How does a small helical protein grip a surface where nonpolar patches lie among charged side chains? It has to cover leucine, valine and methionine while leaving the neighbouring lysines, arginines and aspartates either a partner or access to water. That was the problem posed by our target, an NTF2 fold immunity protein domain-containing protein from Pseudomonas.

The target sequence: MSGITTPRALLEEFFAEMKSWEQGFFEEKMSLVDSAQPTSECNEKYKKILEVLLRKYSIQNGKSWDRLYDPGCGDPTMYDPERDSIEELQQKESSASFIVTQAVGLEAVFRFTLVKDSNLWRIKKKDTYRSGKWQASVL

The starting minibinder, 78 residues long: GKSLAEKQLEVAKELERRALGEEEEFKKLKKKAEDVGPEKLYEYLESVKDDGLAEVKVAEAAGAVMHLLRKKIEKEKQ

Every structure and effect on binding here came from a predictive model, and none from an experiment. Each step made substitutions in the binder, starting from the running best.

## Step 1: A19I

We began in helix 1, where A19 had no stable contact with the target. When A19I was introduced, the predicted verdict for binding was no change. Isoleucine found no partner either, so its extra bulk apparently went unused, and the starting design stayed.

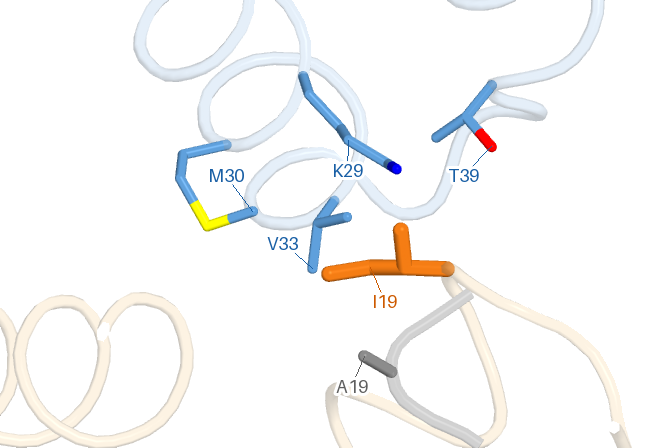
A19I near target K29, M30, V33 and T39, with the old side chain gray, the new one orange and target residues blue. The close-ups each come from a single predicted structure, whose polar contacts are dashed; only those that persist from model to model count as bonds in the text.

## Step 2: K49H+A59R

K49 in helix 3 grazed target R130, and A59 in helix 4 grazed target G74, D75 and L106. For K49H+A59R, the computed result was a loss relative to the running best. The variant could not be placed reliably. Arginine may have crowded the interface, but either substitution could have been responsible.

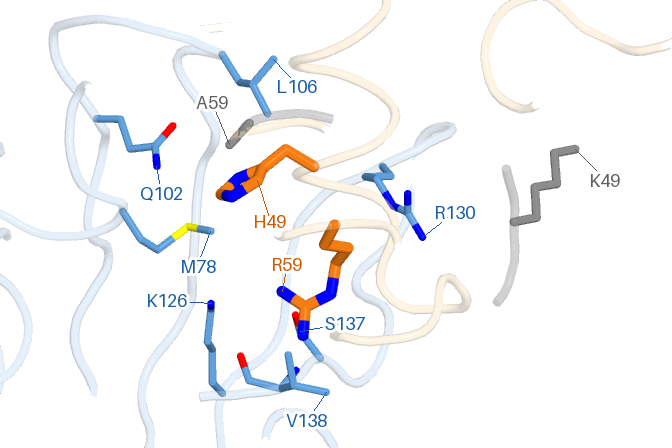
K49H+A59R, with target residues including M78, L106, K126 and R130.

## Step 3: L45E

L45 in helix 3 only brushed target L106. What L45E did to predicted binding was essentially nothing. Glutamate made no lasting contact, while binder K49 gained a backbone hydrogen bond to target R130. The leucine seemed to contribute little in this pose, and it stayed.

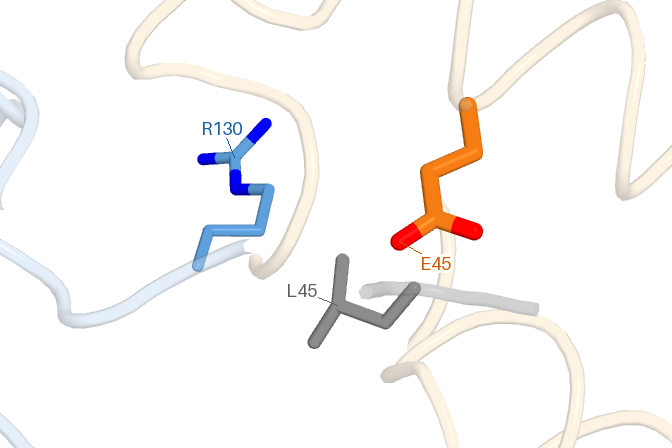
L45E beside target R130.

## Step 4: E46Q

Next door, E46 lay at the edge of contact with target R130 and S131. The model suggested that E46Q left affinity where it was. Glutamine engaged nothing, and a new salt bridge from binder D50 to target R130 brought no net benefit. E46 was retained.

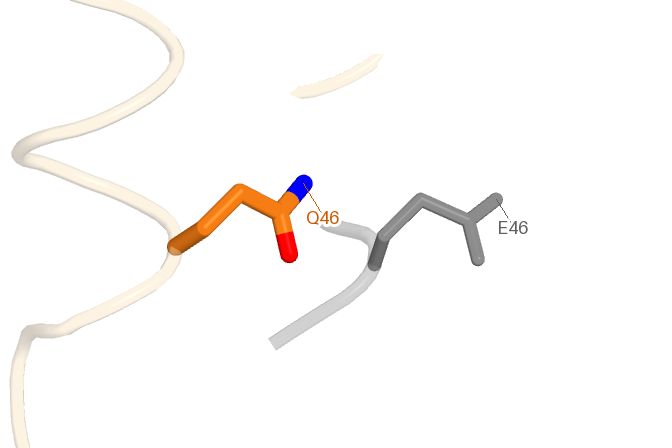
E46Q, with no target residue close enough to draw.

## Step 5: K31E

K31 in helix 2 had no regular partner on the target. Introduced into this binder, K31E was a predicted improvement, and it became the running best. Glutamate had no partner either, but binder G52 gained a backbone-to-backbone hydrogen bond with target V138. The charge reversal presumably acted indirectly, perhaps on how the binder settled against the target.

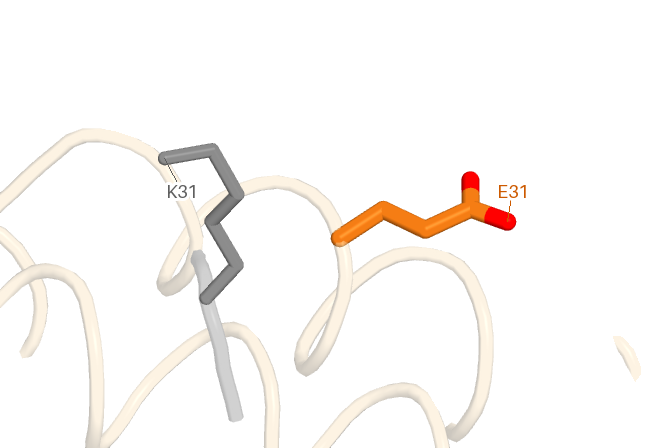
K31E, with no target residue within drawing range.

## Step 6: L53F+A59Y

With K31E carried forward, loop residue L53 rested against target R67 and V138, while A59 skimmed target G74 and L106. L53F+A59Y was predicted to be a far worse binder, and no trustworthy pose emerged. The aromatic rings may have demanded too much room, though we could not separate their effects.

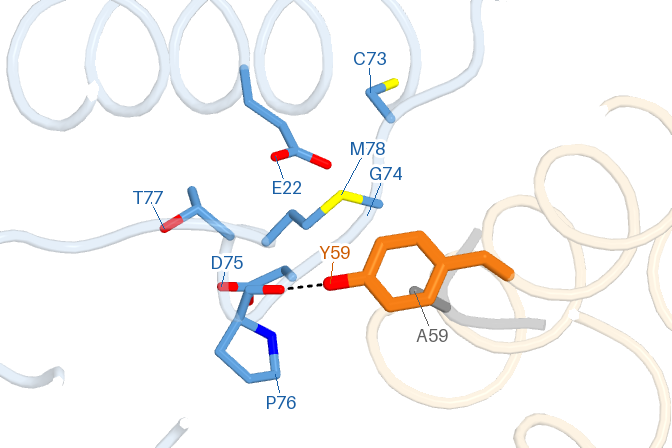
A59Y among target residues including C73, G74, D75, P76 and M78.

## Step 7: V48T

V48 in helix 3 made a backbone hydrogen bond to target R130. With V48T, the modelled verdict was impairment. That bond survived, but the binder moved, losing the G52 bond to target V138 and the packing of E55 against target L106. New links from K49 to target R130 and K71 to target D34 did not compensate. Trading a methyl for a hydroxyl may have disturbed the binder's own packing.

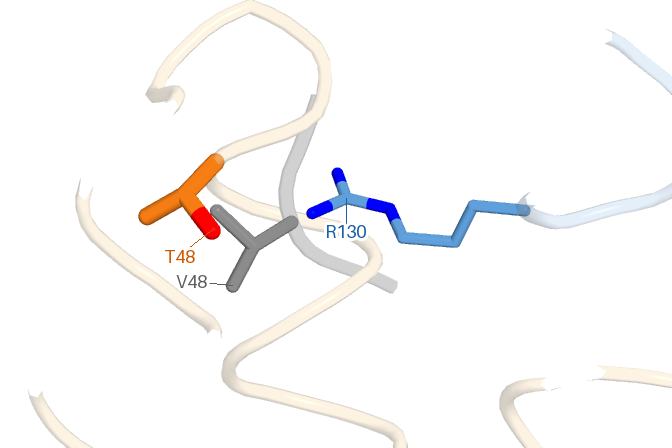
V48T beside target R130.

## Step 8: K40E

K40, also in helix 3, made no persistent target contact. For K40E, computed binding showed a loss against the running best. Glutamate remained unengaged, the pose moved, and binder K71 gained a salt bridge to target D34. These contacts did not explain the loss.

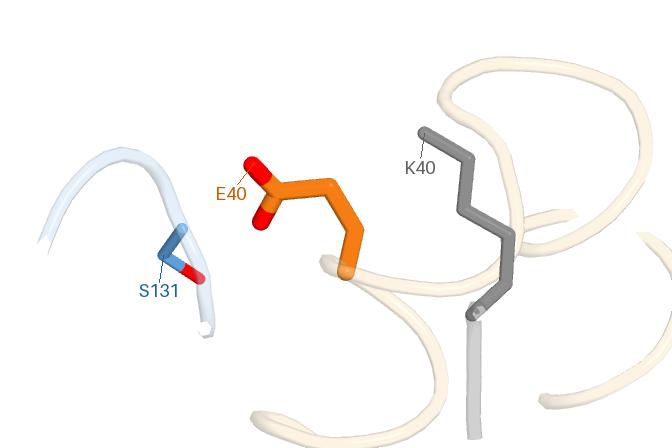
K40E with target S131.

## Step 9: V56N

V56 in helix 4 nestled against target R67 and G72. What V56N did to predicted binding was reduce it sharply, leaving no dependable pose. Valine probably suited this spot because it can lie against a glycine and an arginine's hydrocarbon stem, whereas a buried amide needs hydrogen-bond partners.

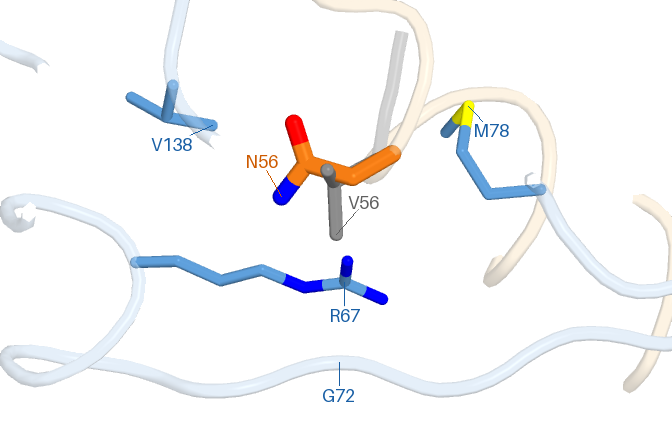
V56N with target R67, G72, M78 and V138.

## Step 10: A19M+L20H

In the running best, A19 now leaned on target V33, and loop residue L20 brushed target T39. The model suggested that A19M+L20H left affinity lower than before. The binder shifted, and neither new residue held a contact. Losing the fit against V33 may have mattered, but neither substitution was tested alone.

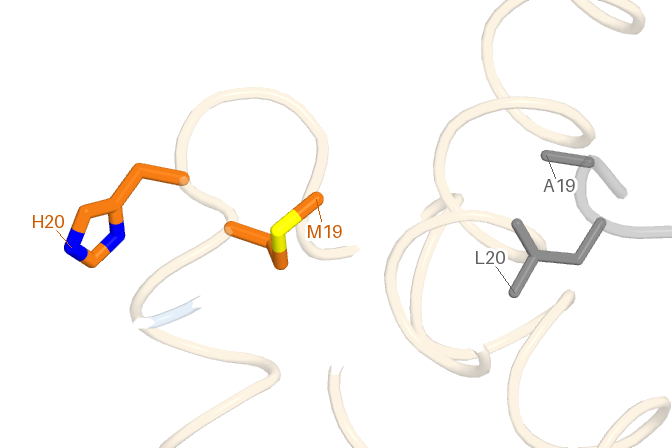
A19M+L20H, with no target residue near enough to show.

## Step 11: E46S

E46 had also acquired a role, hydrogen bonding to target S131 through backbone and side chain. Introduced here, E46S was a predicted setback. Serine held no contact and the pose changed: binder D51 lost its backbone bond to target R130, although K71 gained a salt bridge to target D34. Serine was plausibly too short to stand in for glutamate.

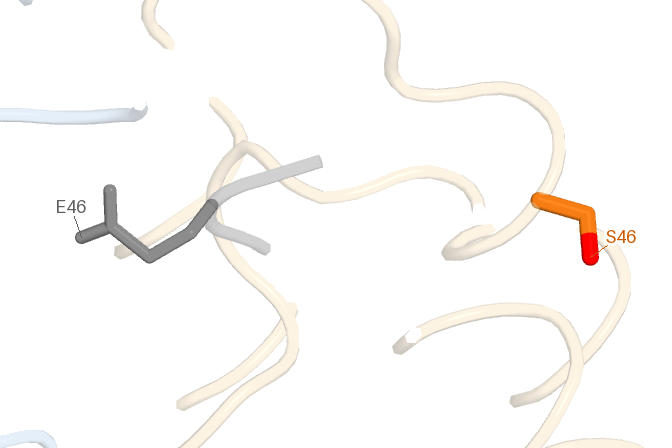
E46S, with no target residue in drawing range.

## Step 12: E46T

The same glutamate, bonded to target S131, next became threonine. By the prediction, E46T was probably a worse binder, and its placement was uncertain. Threonine is short and also less comfortable in helices. The neutral E46Q had kept the side chain's length, and was tried before these bonds formed.

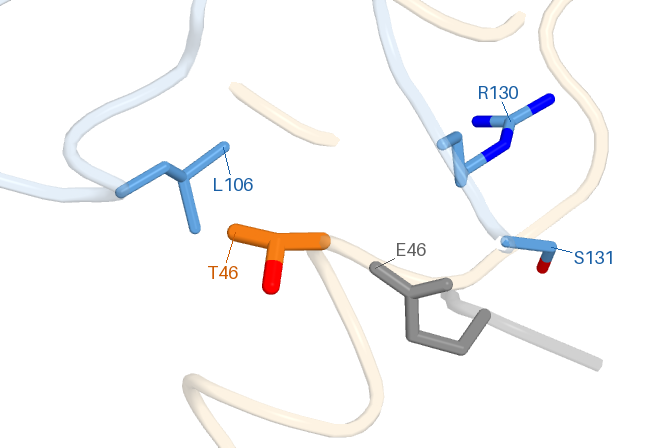
E46T with target L106, R130 and S131.

## Step 13: D50N

Loop residue D50 lightly touched target K63 and Q135. When D50N was introduced, the computed verdict was impairment. The binder repositioned, with asparagine just reaching target R130. The negative charge may have helped orient this loop among the target's basic residues.

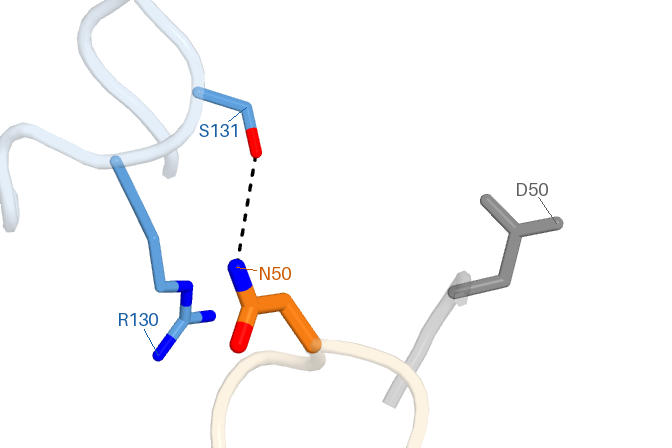
D50N near target R130 and S131.

## Step 14: A19E+E23R

A19 sat against target V33, while E23 in helix 2 had no stable target contact. For A19E+E23R, the modelled result was a loss in binding. Neither new residue engaged the target; binder D51 lost its bond to target R130, and L53 came off target R67. The damage seemed to extend to that loop, though which substitution caused it remained open.

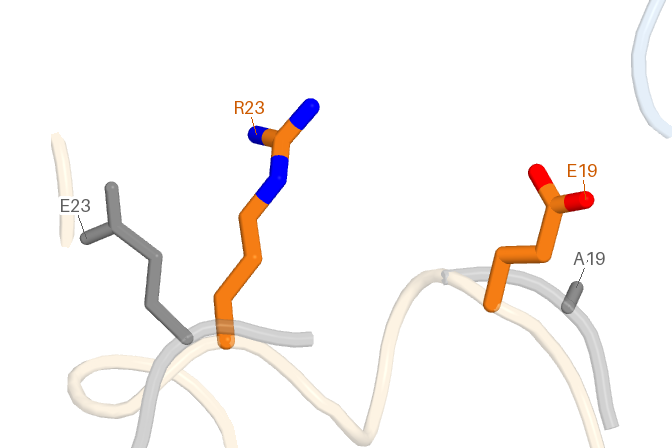
A19E+E23R, with no target residue close enough to appear.

## Step 15: A19L

Here the alanine against target V33 was replaced alone. What A19L did to expected binding was reduce it. Leucine did not keep the contact, and the backbone bonds from D51 to target R130 and G52 to target V138 disappeared. A small residue apparently fitted this pose best; isoleucine had been tolerated when position 19 had no contact to lose.

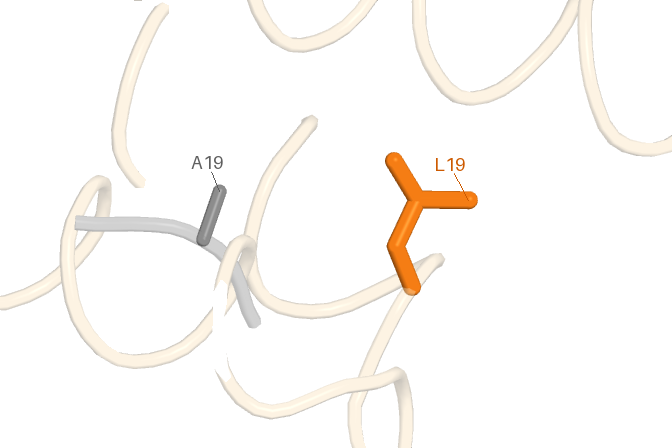
A19L, with no target residue near enough to draw.

## Step 16: L45K

L45 by now lay against target R130. The model suggested that L45K left affinity lower than before, and it offered no reliable pose. Lysine would put a positive charge beside an arginine, a likely repulsion. The neutral L45E had carried the opposite charge and predated this packing.

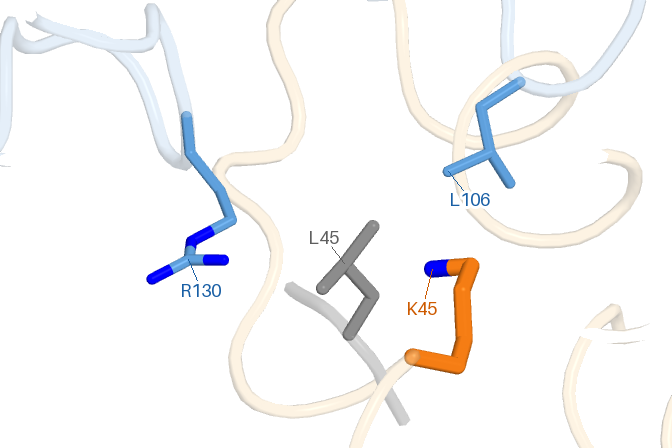
L45K with target L106 and R130.

## Step 17: L15R+L20K

L15 in helix 1 had no lasting target contact, and L20 grazed target T39. Together, L15R+L20K were a setback for predicted binding. Neither new side chain found a partner, and binder G52 lost its backbone bonds to target S137 and V138. Replacing both leucines with charged residues may have loosened the binder's fold.

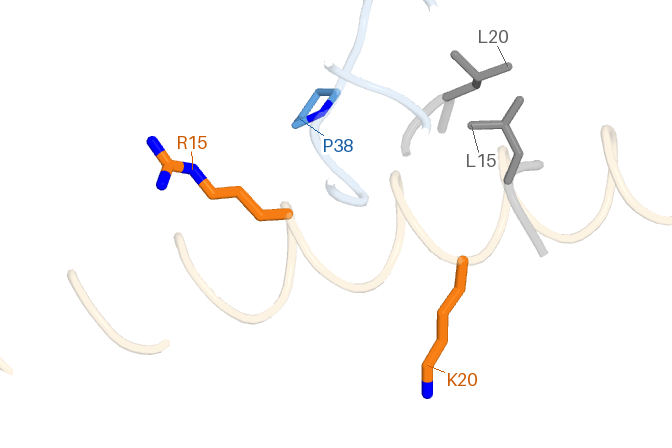
L15R+L20K with the target's P38.

## Step 18: P38L+E74K

Neither the binder's P38 in helix 3 nor its E74 in helix 4 steadily contacted the target. P38L+E74K was predicted to be a far better binder and became the running best.

The new residues made no stable contacts themselves, but the pose shifted. In helix 1, E16 now packed against target G105 and L106, and R17 against target E107. In exchange, D51 gave up its backbone bond to target R130, and G52 its bonds to target S137 and V138. Removing a proline or reversing a charge may have adjusted the helices to cover this target loop, but the credit belonged to the pair.

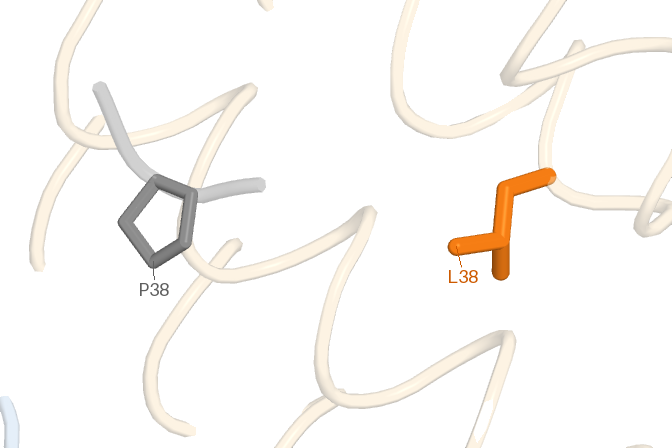
P38L, with no target residue close enough to show.

## Step 19: L20G

In this new pose, L20 packed against target R130 and made a backbone hydrogen bond to it. With L20G, the predicted verdict was severe impairment. Glycine kept neither contact, and binder K49 also lost its bond to R130. Binder E55 switched its salt bridge from target K126 to R130, and L53 slid from target D66 to R67. Leucine had probably supported the arginine and steadied the loop, which flexible glycine could not do.

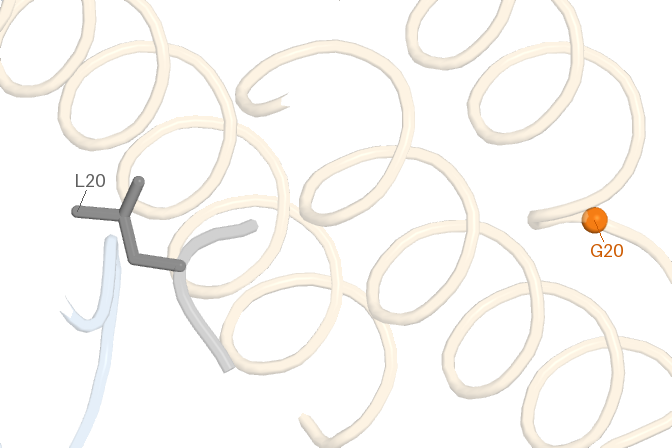
L20G, with no target residue within drawing distance.

## What this target wanted

The overall best came from step 18. It carried K31E+P38L+E74K and was predicted to bind far better than the start.

Its sequence: GKSLAEKQLEVAKELERRALGEEEEFKKLKEKAEDVGLEKLYEYLESVKDDGLAEVKVAEAAGAVMHLLRKKIKKEKQ

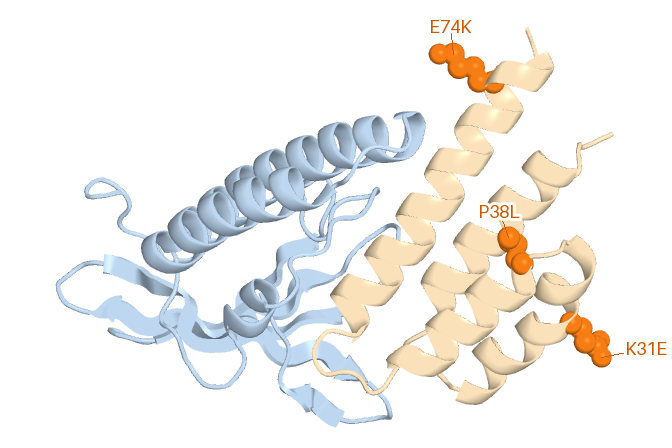
The whole final complex, with the target pale blue, the binder pale orange and the side chains of K31E+P38L+E74K as orange spheres.

The predictions favored an interface built along helix 4. It used compact nonpolar side chains, V56 against target R67 and G72, V58 against target L106, and A64 against target M30. Complementary charges surrounded them: E55 paired with target K126 and hydrogen bonded to target T128 and S137, E60 paired with target K29, and K71 with target D34. The ring of H67 covered target F26 and M30 and hydrogen bonded to target D34. Of these positions only 56 was varied, so the other roles rested on the modelled structure.

Outside that helix, the predictions favored leucine at binder position 20 against target R130, backbone bonds from L20 and K49 to that arginine, and the long side chains of E16 and R17 across target G105 to E107. Binder L53 lay against target D66 and V138, beside a backbone bond from G52 to target K63.

They disfavored a polar amide at binder position 56 and glycine at 20. In the earlier poses, they also disfavored leucine at 19, glutamate at 40, lysine at 45, short side chains at 46, threonine at 48 and asparagine at 50. Bulk at 59 was suspect, though never tested alone. Finally, the predicted gains came from positions with no steady target contact, which suggested preserving the residues that grip this target while exploring the scaffold that positions them.